The surface covered by this binder is assembled from distant parts of the target's chain. Stretches of helix and their neighbouring loops bring aromatic and aliphatic side chains together with lysines, arginines and glutamates. The target is a bacterial methylated-DNA--protein-cysteine methyltransferase, an enzyme that repairs alkylated guanine in DNA, and its partner is a helical minibinder of 63 residues.

Target sequence: MLYKKFVSPIGVLTIFSSGKGICRIDFENEESVLEEFEEGSKFYIEECIRQLDLYFRKKLKKFDLKLDVYGTEFQKAVWNEVFNIPYGVVRTYGQIAKLIGKPNAQRAVGQALNKNPIPIVIPCHRVIGSNGSLTGFGGGIEIKKFLLRHEGVEVH

Starting binder: MMSPAAILELFQRLLRKARKGTLSDSERRLYEFLHDAIEKFYAEEYEEAMREFRESEFYRRLR

Every structure and every effect on binding described here is computed by a predictive model, and none is measured. Each design makes one substitution in the binder and is compared with the current lead, the best design up to that point.

The first substitution is Y42→V, in the binder's second helix. The starting binder cannot be placed reliably on the target, so none of its residues has known partners. With valine introduced, predicted affinity falls, and the placement remains uncertain. No contacts explain the loss, although valine both removes an aromatic ring and is a mediocre helix former.

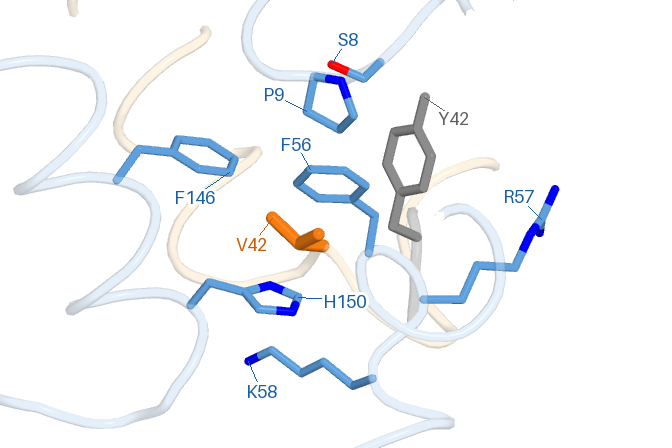
Y42→V, with the old side chain in gray, the new one in orange, and target residues including P9, F56 and F146 in blue. Dashes in these pictures mark polar contacts in a single prediction; the description keeps to bonds found in a majority of the models.

Y42→W exchanges the same tyrosine for a larger ring system. The predicted result is a probable wash, and the starting binder remains the lead. This design does adopt a well-defined position, with W42 against the target's S8, P9, F56 and R57. That patch appears able to receive a broad aromatic face, though without a clear gain.

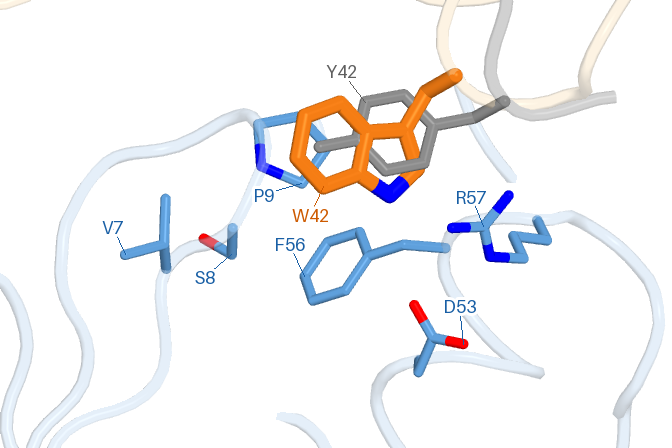
Y42→W with target residues S8, P9, F56 and R57.

Next door, A43→W puts a bulky side chain on an alanine with no assigned partner. It leaves modelled binding essentially unchanged and is not kept. The binder's position is unresolved, so it is unclear whether the tryptophan meets the target at all.

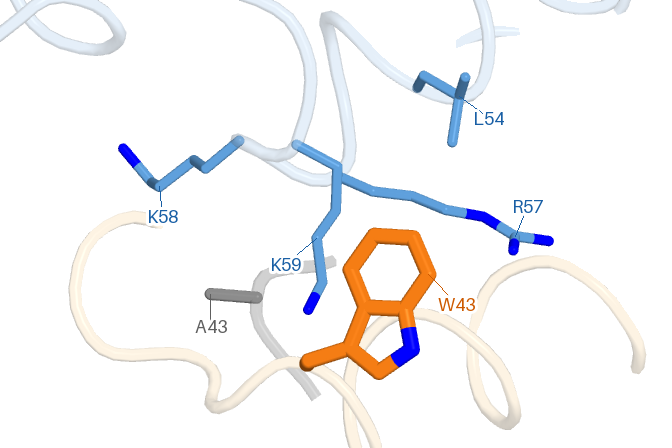
A43→W with target residues L54, R57, K58 and K59.

Y31→F removes the hydroxyl from another tyrosine of the second helix, also without known contacts. Following this substitution, the target is expected to be bound about as well as by the current lead. No dependable arrangement emerges from which to judge the hydroxyl's role, and Y31 stays.

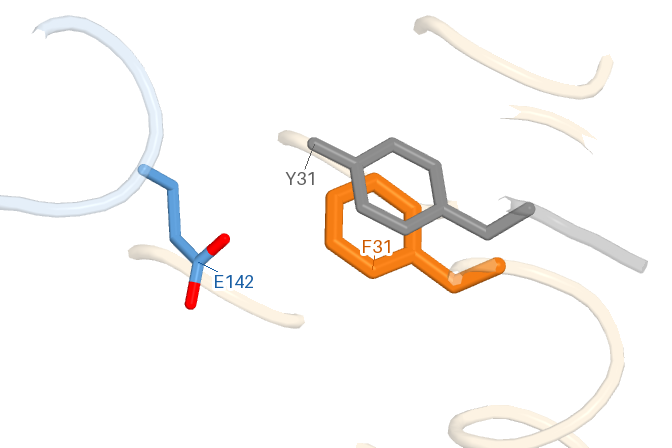
Y31→F with the target's E142.

Y42→F makes the same deletion at position 42 of the still unplaced lead. Computed affinity holds steady, the placement stays uncertain, and tyrosine is retained. Since phenylalanine and tryptophan are tolerated where valine is not, the ring probably matters more than the hydroxyl.

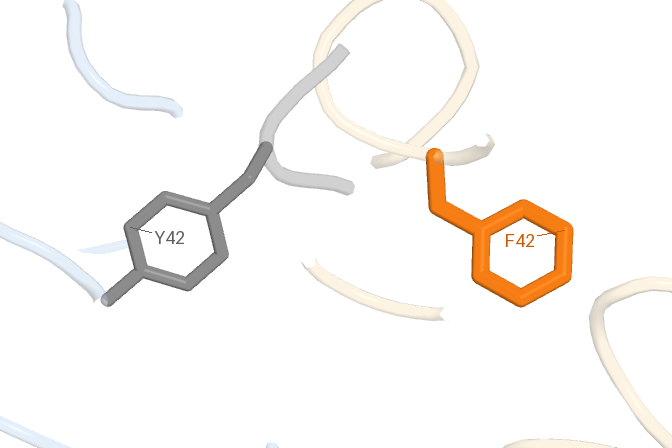
Y42→F, with the old binder laid onto the new pose and no target residue near enough to draw.

E39→I replaces a second-helix glutamate, whose partners are likewise undefined, with a branched hydrocarbon. The prediction is a probable improvement, and this design becomes the current lead. The binder now settles on the target, with I39 against F146, R149 and H150. Glutamate might seem the natural partner for an arginine, but two rings and the arginine's methylene stem offer much nonpolar surface. Isoleucine can plausibly cover it without the cost of stripping water from a carboxylate.

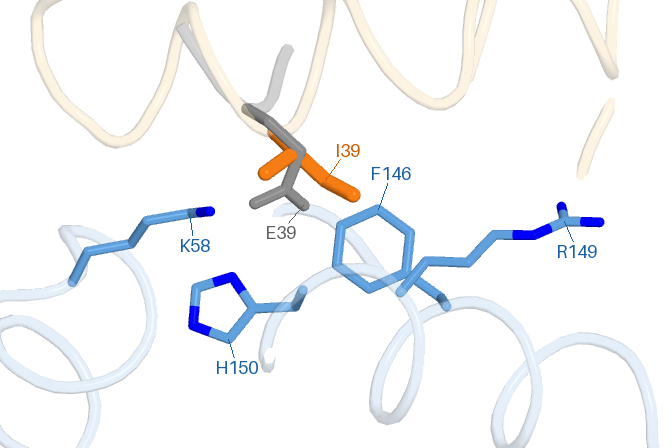
E39→I with target residues K58, F146, R149 and H150.

In this lead, A43 lies against the target's K58, and A43→R gives it a long, basic side chain. The substitution greatly weakens predicted binding, and the binder no longer has a reliable position. Repulsion from K58 and the adjacent R57 is a likely cause. Bulk alone is a less persuasive one, since tryptophan is tolerated here, albeit in the starting binder.

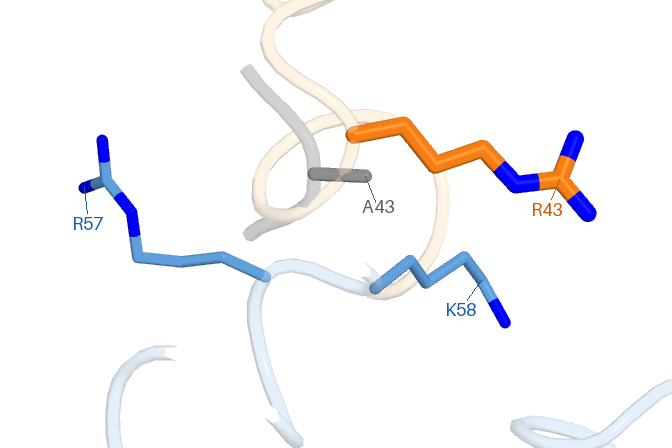
A43→R with target residues R57 and K58.

R16→H alters an arginine of the first helix that forms a salt bridge with the target's E28. The target is now expected to be bound less well than by the current lead. H16 only grazes the target's N29, and the binder's L15 loses its contact with I143. Histidine, shorter and mostly uncharged, apparently cannot sustain an ion pair that also steadies the packing nearby.

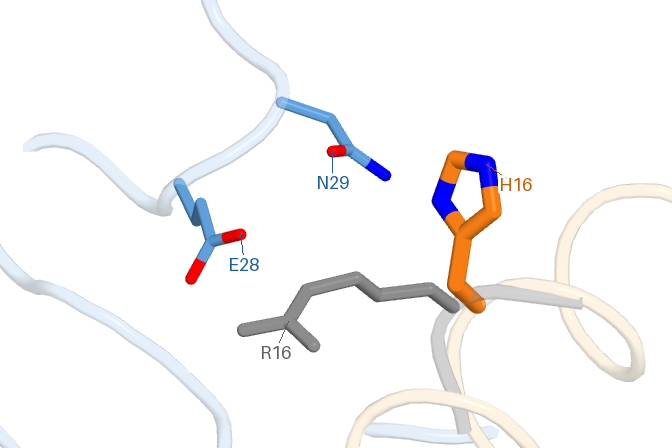
R16→H with target residues E28 and N29.

One turn away, Q12→S shortens a glutamine that hydrogen-bonds to the backbone of the target's S8. With serine in place, predicted affinity falls sharply and the docking becomes uncertain. Serine can form hydrogen bonds too, but probably cannot reach from the helix to this loop.

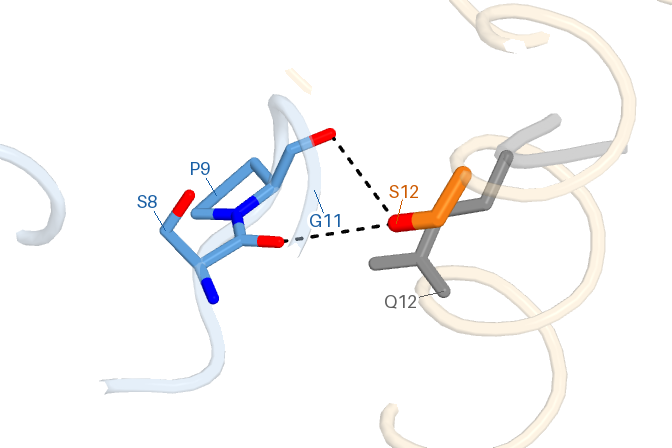
Q12→S with target residues S8, P9 and G11.

L15→R changes a first-helix leucine that rests on the target's I10 and I143. The modelled result is a probable impairment, and a large one. No trustworthy arrangement of the complex remains. Leucine suits a pair of aliphatic partners, whereas arginine would presumably have to bury its charge between them.

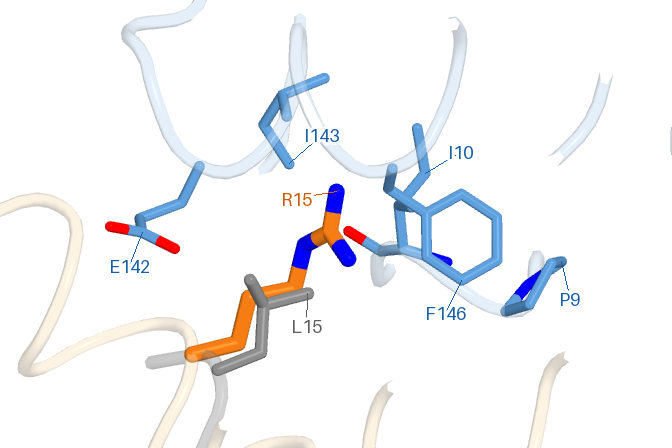
L15→R laid onto the earlier design's pose, with target residues including I10, I143 and F146.

Y42→M returns to position 42, where the tyrosine now lies on the target's P9 and F56. The substitution weakens computed binding. Methionine keeps P9 but loses F56, while the binder's Y46 comes into contact with P9, F56 and R57. Salt bridges from binder R28 to target E142 and from binder E44 to target R57 disappear, as does the close approach of R28 to the target's like-charged K145. A flexible chain seems a poor stand-in for a ring against proline and phenylalanine, even with another tyrosine moving in.

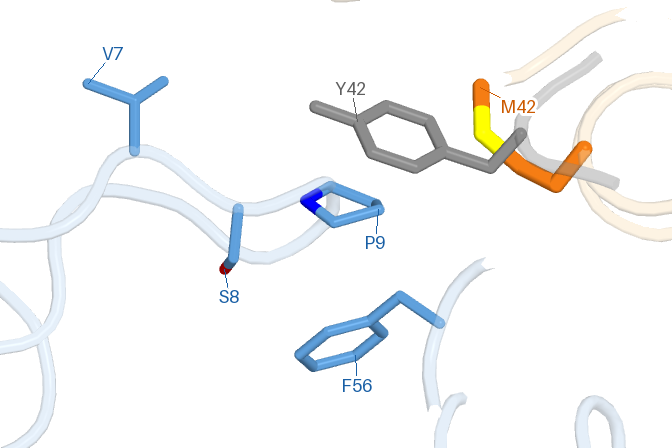
Y42→M with target residues V7, S8, P9 and F56.

Q12→V puts a nonpolar side chain in place of the glutamine bonded to the target's S8 backbone. Following it, the target is predicted to be bound far worse than by the current lead, and the binder loses its defined position. Valine has neither glutamine's length nor its amide. Together with the serine result, this suggests a need for a polar group held well out from the helix.

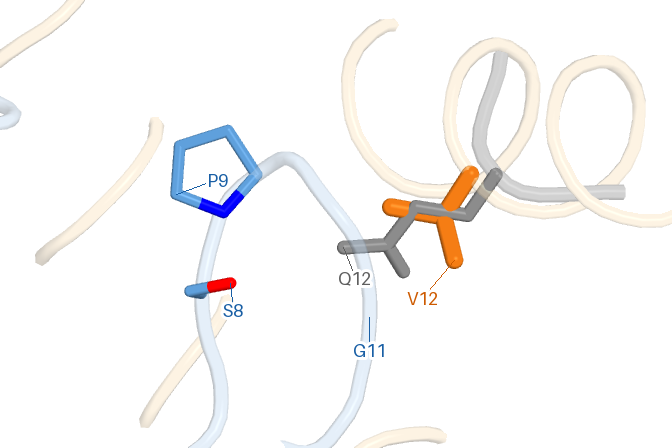
Q12→V with target residues S8, P9 and G11.

H35→M replaces a second-helix histidine that touches the target's F146 and R149 and hydrogen-bonds to the latter. With methionine introduced, predicted affinity rises greatly, and the design, carrying both I39 and M35, becomes the current lead. M35 gives up the hydrogen bond but lies along K145 as well as F146 and R149. The binder's D36 gains a salt bridge to R149, and its Q12 gains a hydrogen bond to the backbone of the target's P9. A pliable, nonpolar chain probably fits the ring and the flanking side-chain stems better, and may free R149 for a charged partner.

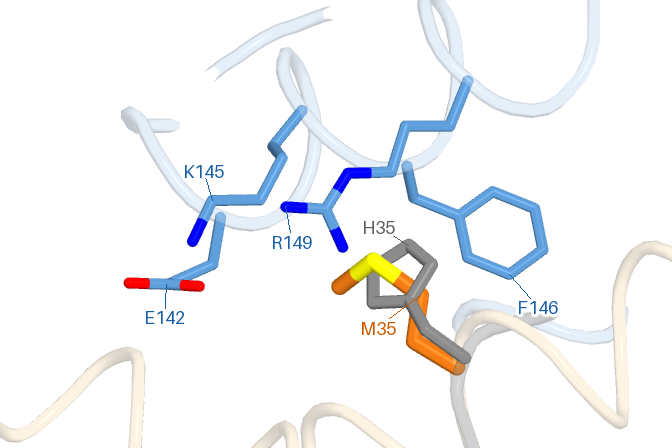
H35→M with target residues E142, K145, F146 and R149.

Y42→W is now made in the new lead, where tyrosine still contacts the target's P9 and F56. The prediction is a probable wash, so Y42 stays. Tryptophan keeps both partners and adds S8, which suggests that a single ring already supplies most of the useful packing.

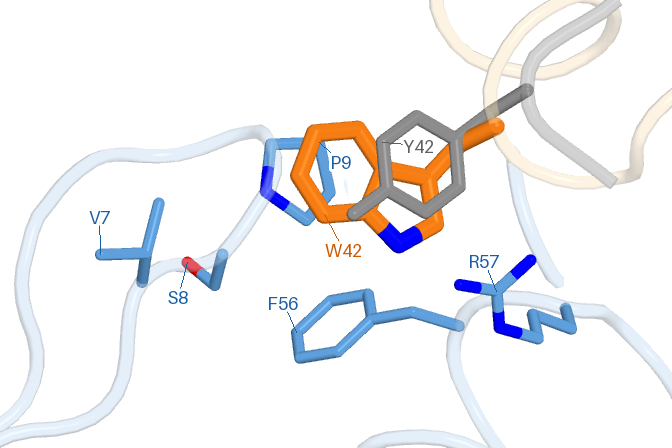
Y42→W with target residues V7, S8, P9, F56 and R57.

A18→L enlarges a first-helix alanine that sits against the target's E142. It severely weakens modelled binding. Leucine still touches E142, but the binder's Y31 loses its hydrogen bond to that glutamate, and Q12 loses its bond to the P9 backbone. The larger group probably crowds the carboxylate and shifts the helix enough to disturb more distant contacts.

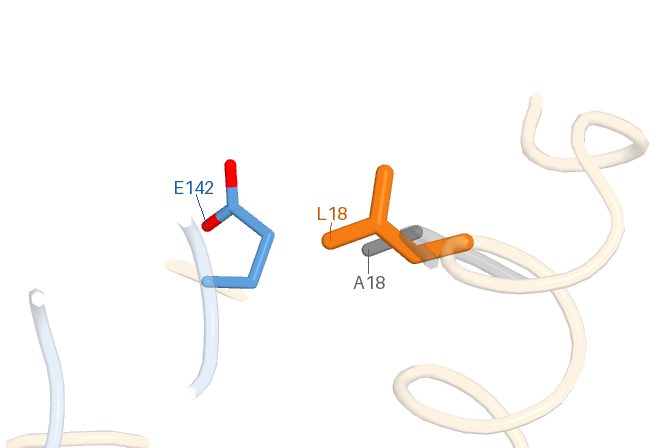
A18→L with the target's E142.

M2→V lies in the loop at the binder's amino terminus, where methionine has no persistent contact with the target. The target is expected to be bound about as well as by the current lead, which is retained. Valine finds no lasting partner either, as befits a position outside the interface.

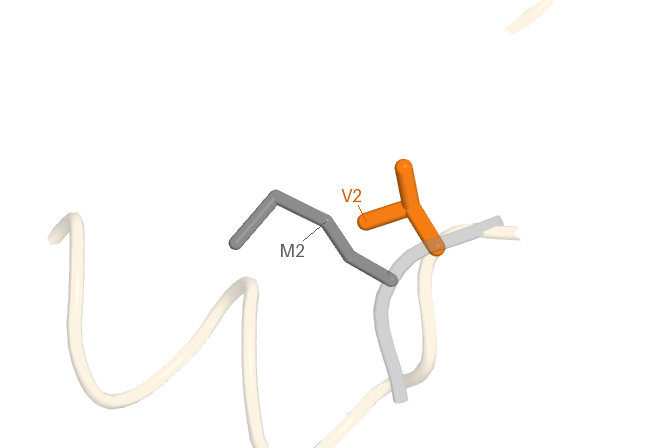
M2→V, with no target residue near enough to draw.

L8→H changes a first-helix leucine that only brushes the target's P9. Computed affinity holds steady, and the substitution is not carried forward. Histidine makes no consistent contact, while the binder's Q12 trades its backbone partner S8 for G11. Position 8 seems peripheral, and the target's loop apparently offers glutamine more than one acceptable bonding pattern.

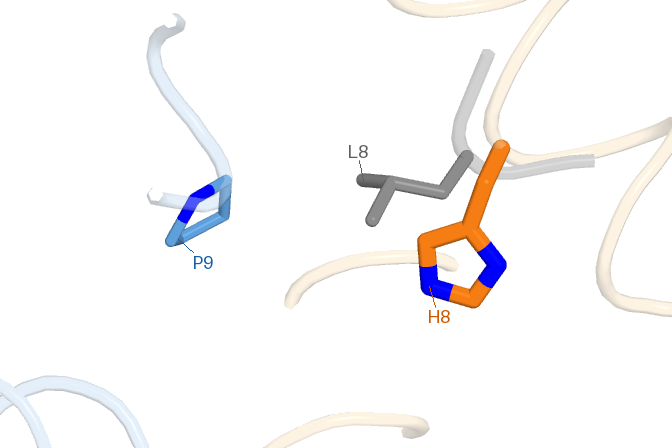
L8→H with the target's P9.

M35→W places an indole where methionine lies across the target's K145, F146 and R149. The prediction points to a large impairment. Tryptophan touches K145 and R149 but misses F146. The bond from Q12 to the P9 backbone is lost, and the binder's E32 parts from both its salt-bridge partner K145 and the like-charged E142. As both histidine and tryptophan fare much worse than methionine, a slim, flexible shape probably counts for more here than sheer nonpolar area.

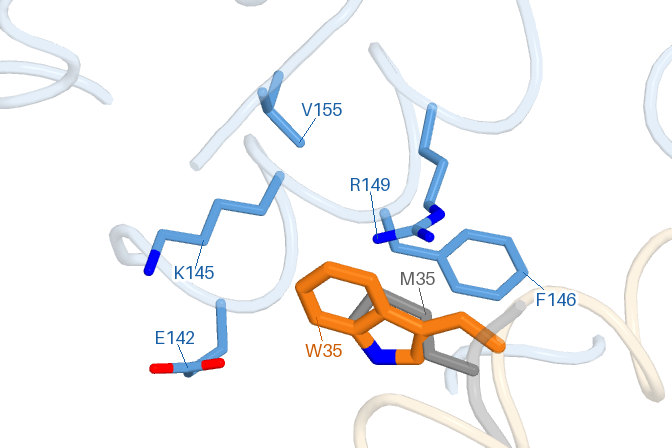
M35→W with target residues E142, K145, F146, R149 and V155.

R28→H alters a second-helix arginine that pairs with the target's E142 but also lies near the positive K145. It leaves predicted binding about the same, and R28 stays. Histidine has no stable contact with the target, so an attraction and a repulsion vanish together and may roughly cancel.

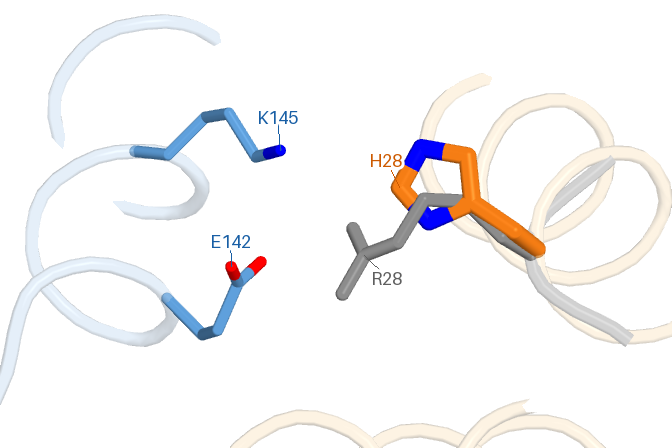
R28→H with target residues E142 and K145.

The best design overall carries E39→I and H35→M. Its interface is modelled with confidence, and it is predicted to bind far better than the starting binder.

Final binder: MMSPAAILELFQRLLRKARKGTLSDSERRLYEFLMDAIIKFYAEEYEEAMREFRESEFYRRLR

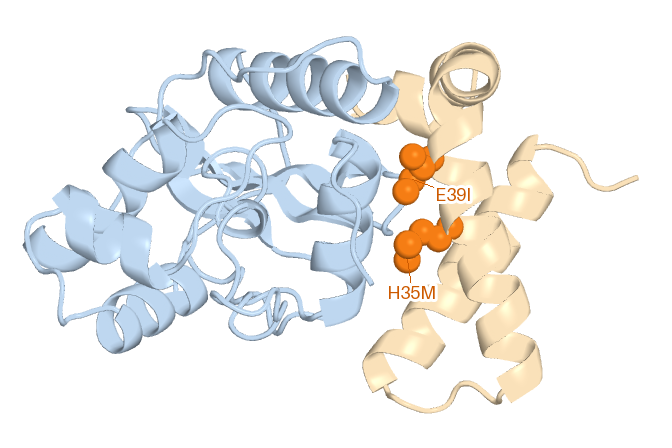
The final complex, with the target in pale blue, the binder in pale orange, and the side chains from H35→M and E39→I as orange spheres.

The predictions favor a binder that covers the target's F146 and its surroundings with nonpolar side chains: a flexible methionine at binder position 35 and an isoleucine at 39, accompanied by F11 and I38, whose contributions are untested. They also favor leucine at 15 against the target's I10, and an aromatic ring at 42 against P9 and F56. Around this core, the preferred residues are a glutamine at 12 that reaches the backbone of the target's loop, an arginine at 16 paired with E28, and a small alanine at 18 beside E142. The binder's acidic E32 and D36 complement the target's K145 and R149, though neither is varied on its own, and binder positions 2, 8 and 28 tolerate the changes tried.

The predictions disfavor a charge in the nonpolar contacts at binder positions 15 and 39, a positive residue at 43 beside the target's K58, added bulk at 18 or 35, a short side chain at 12, and the loss of the arginine at 16 or the ring at 42.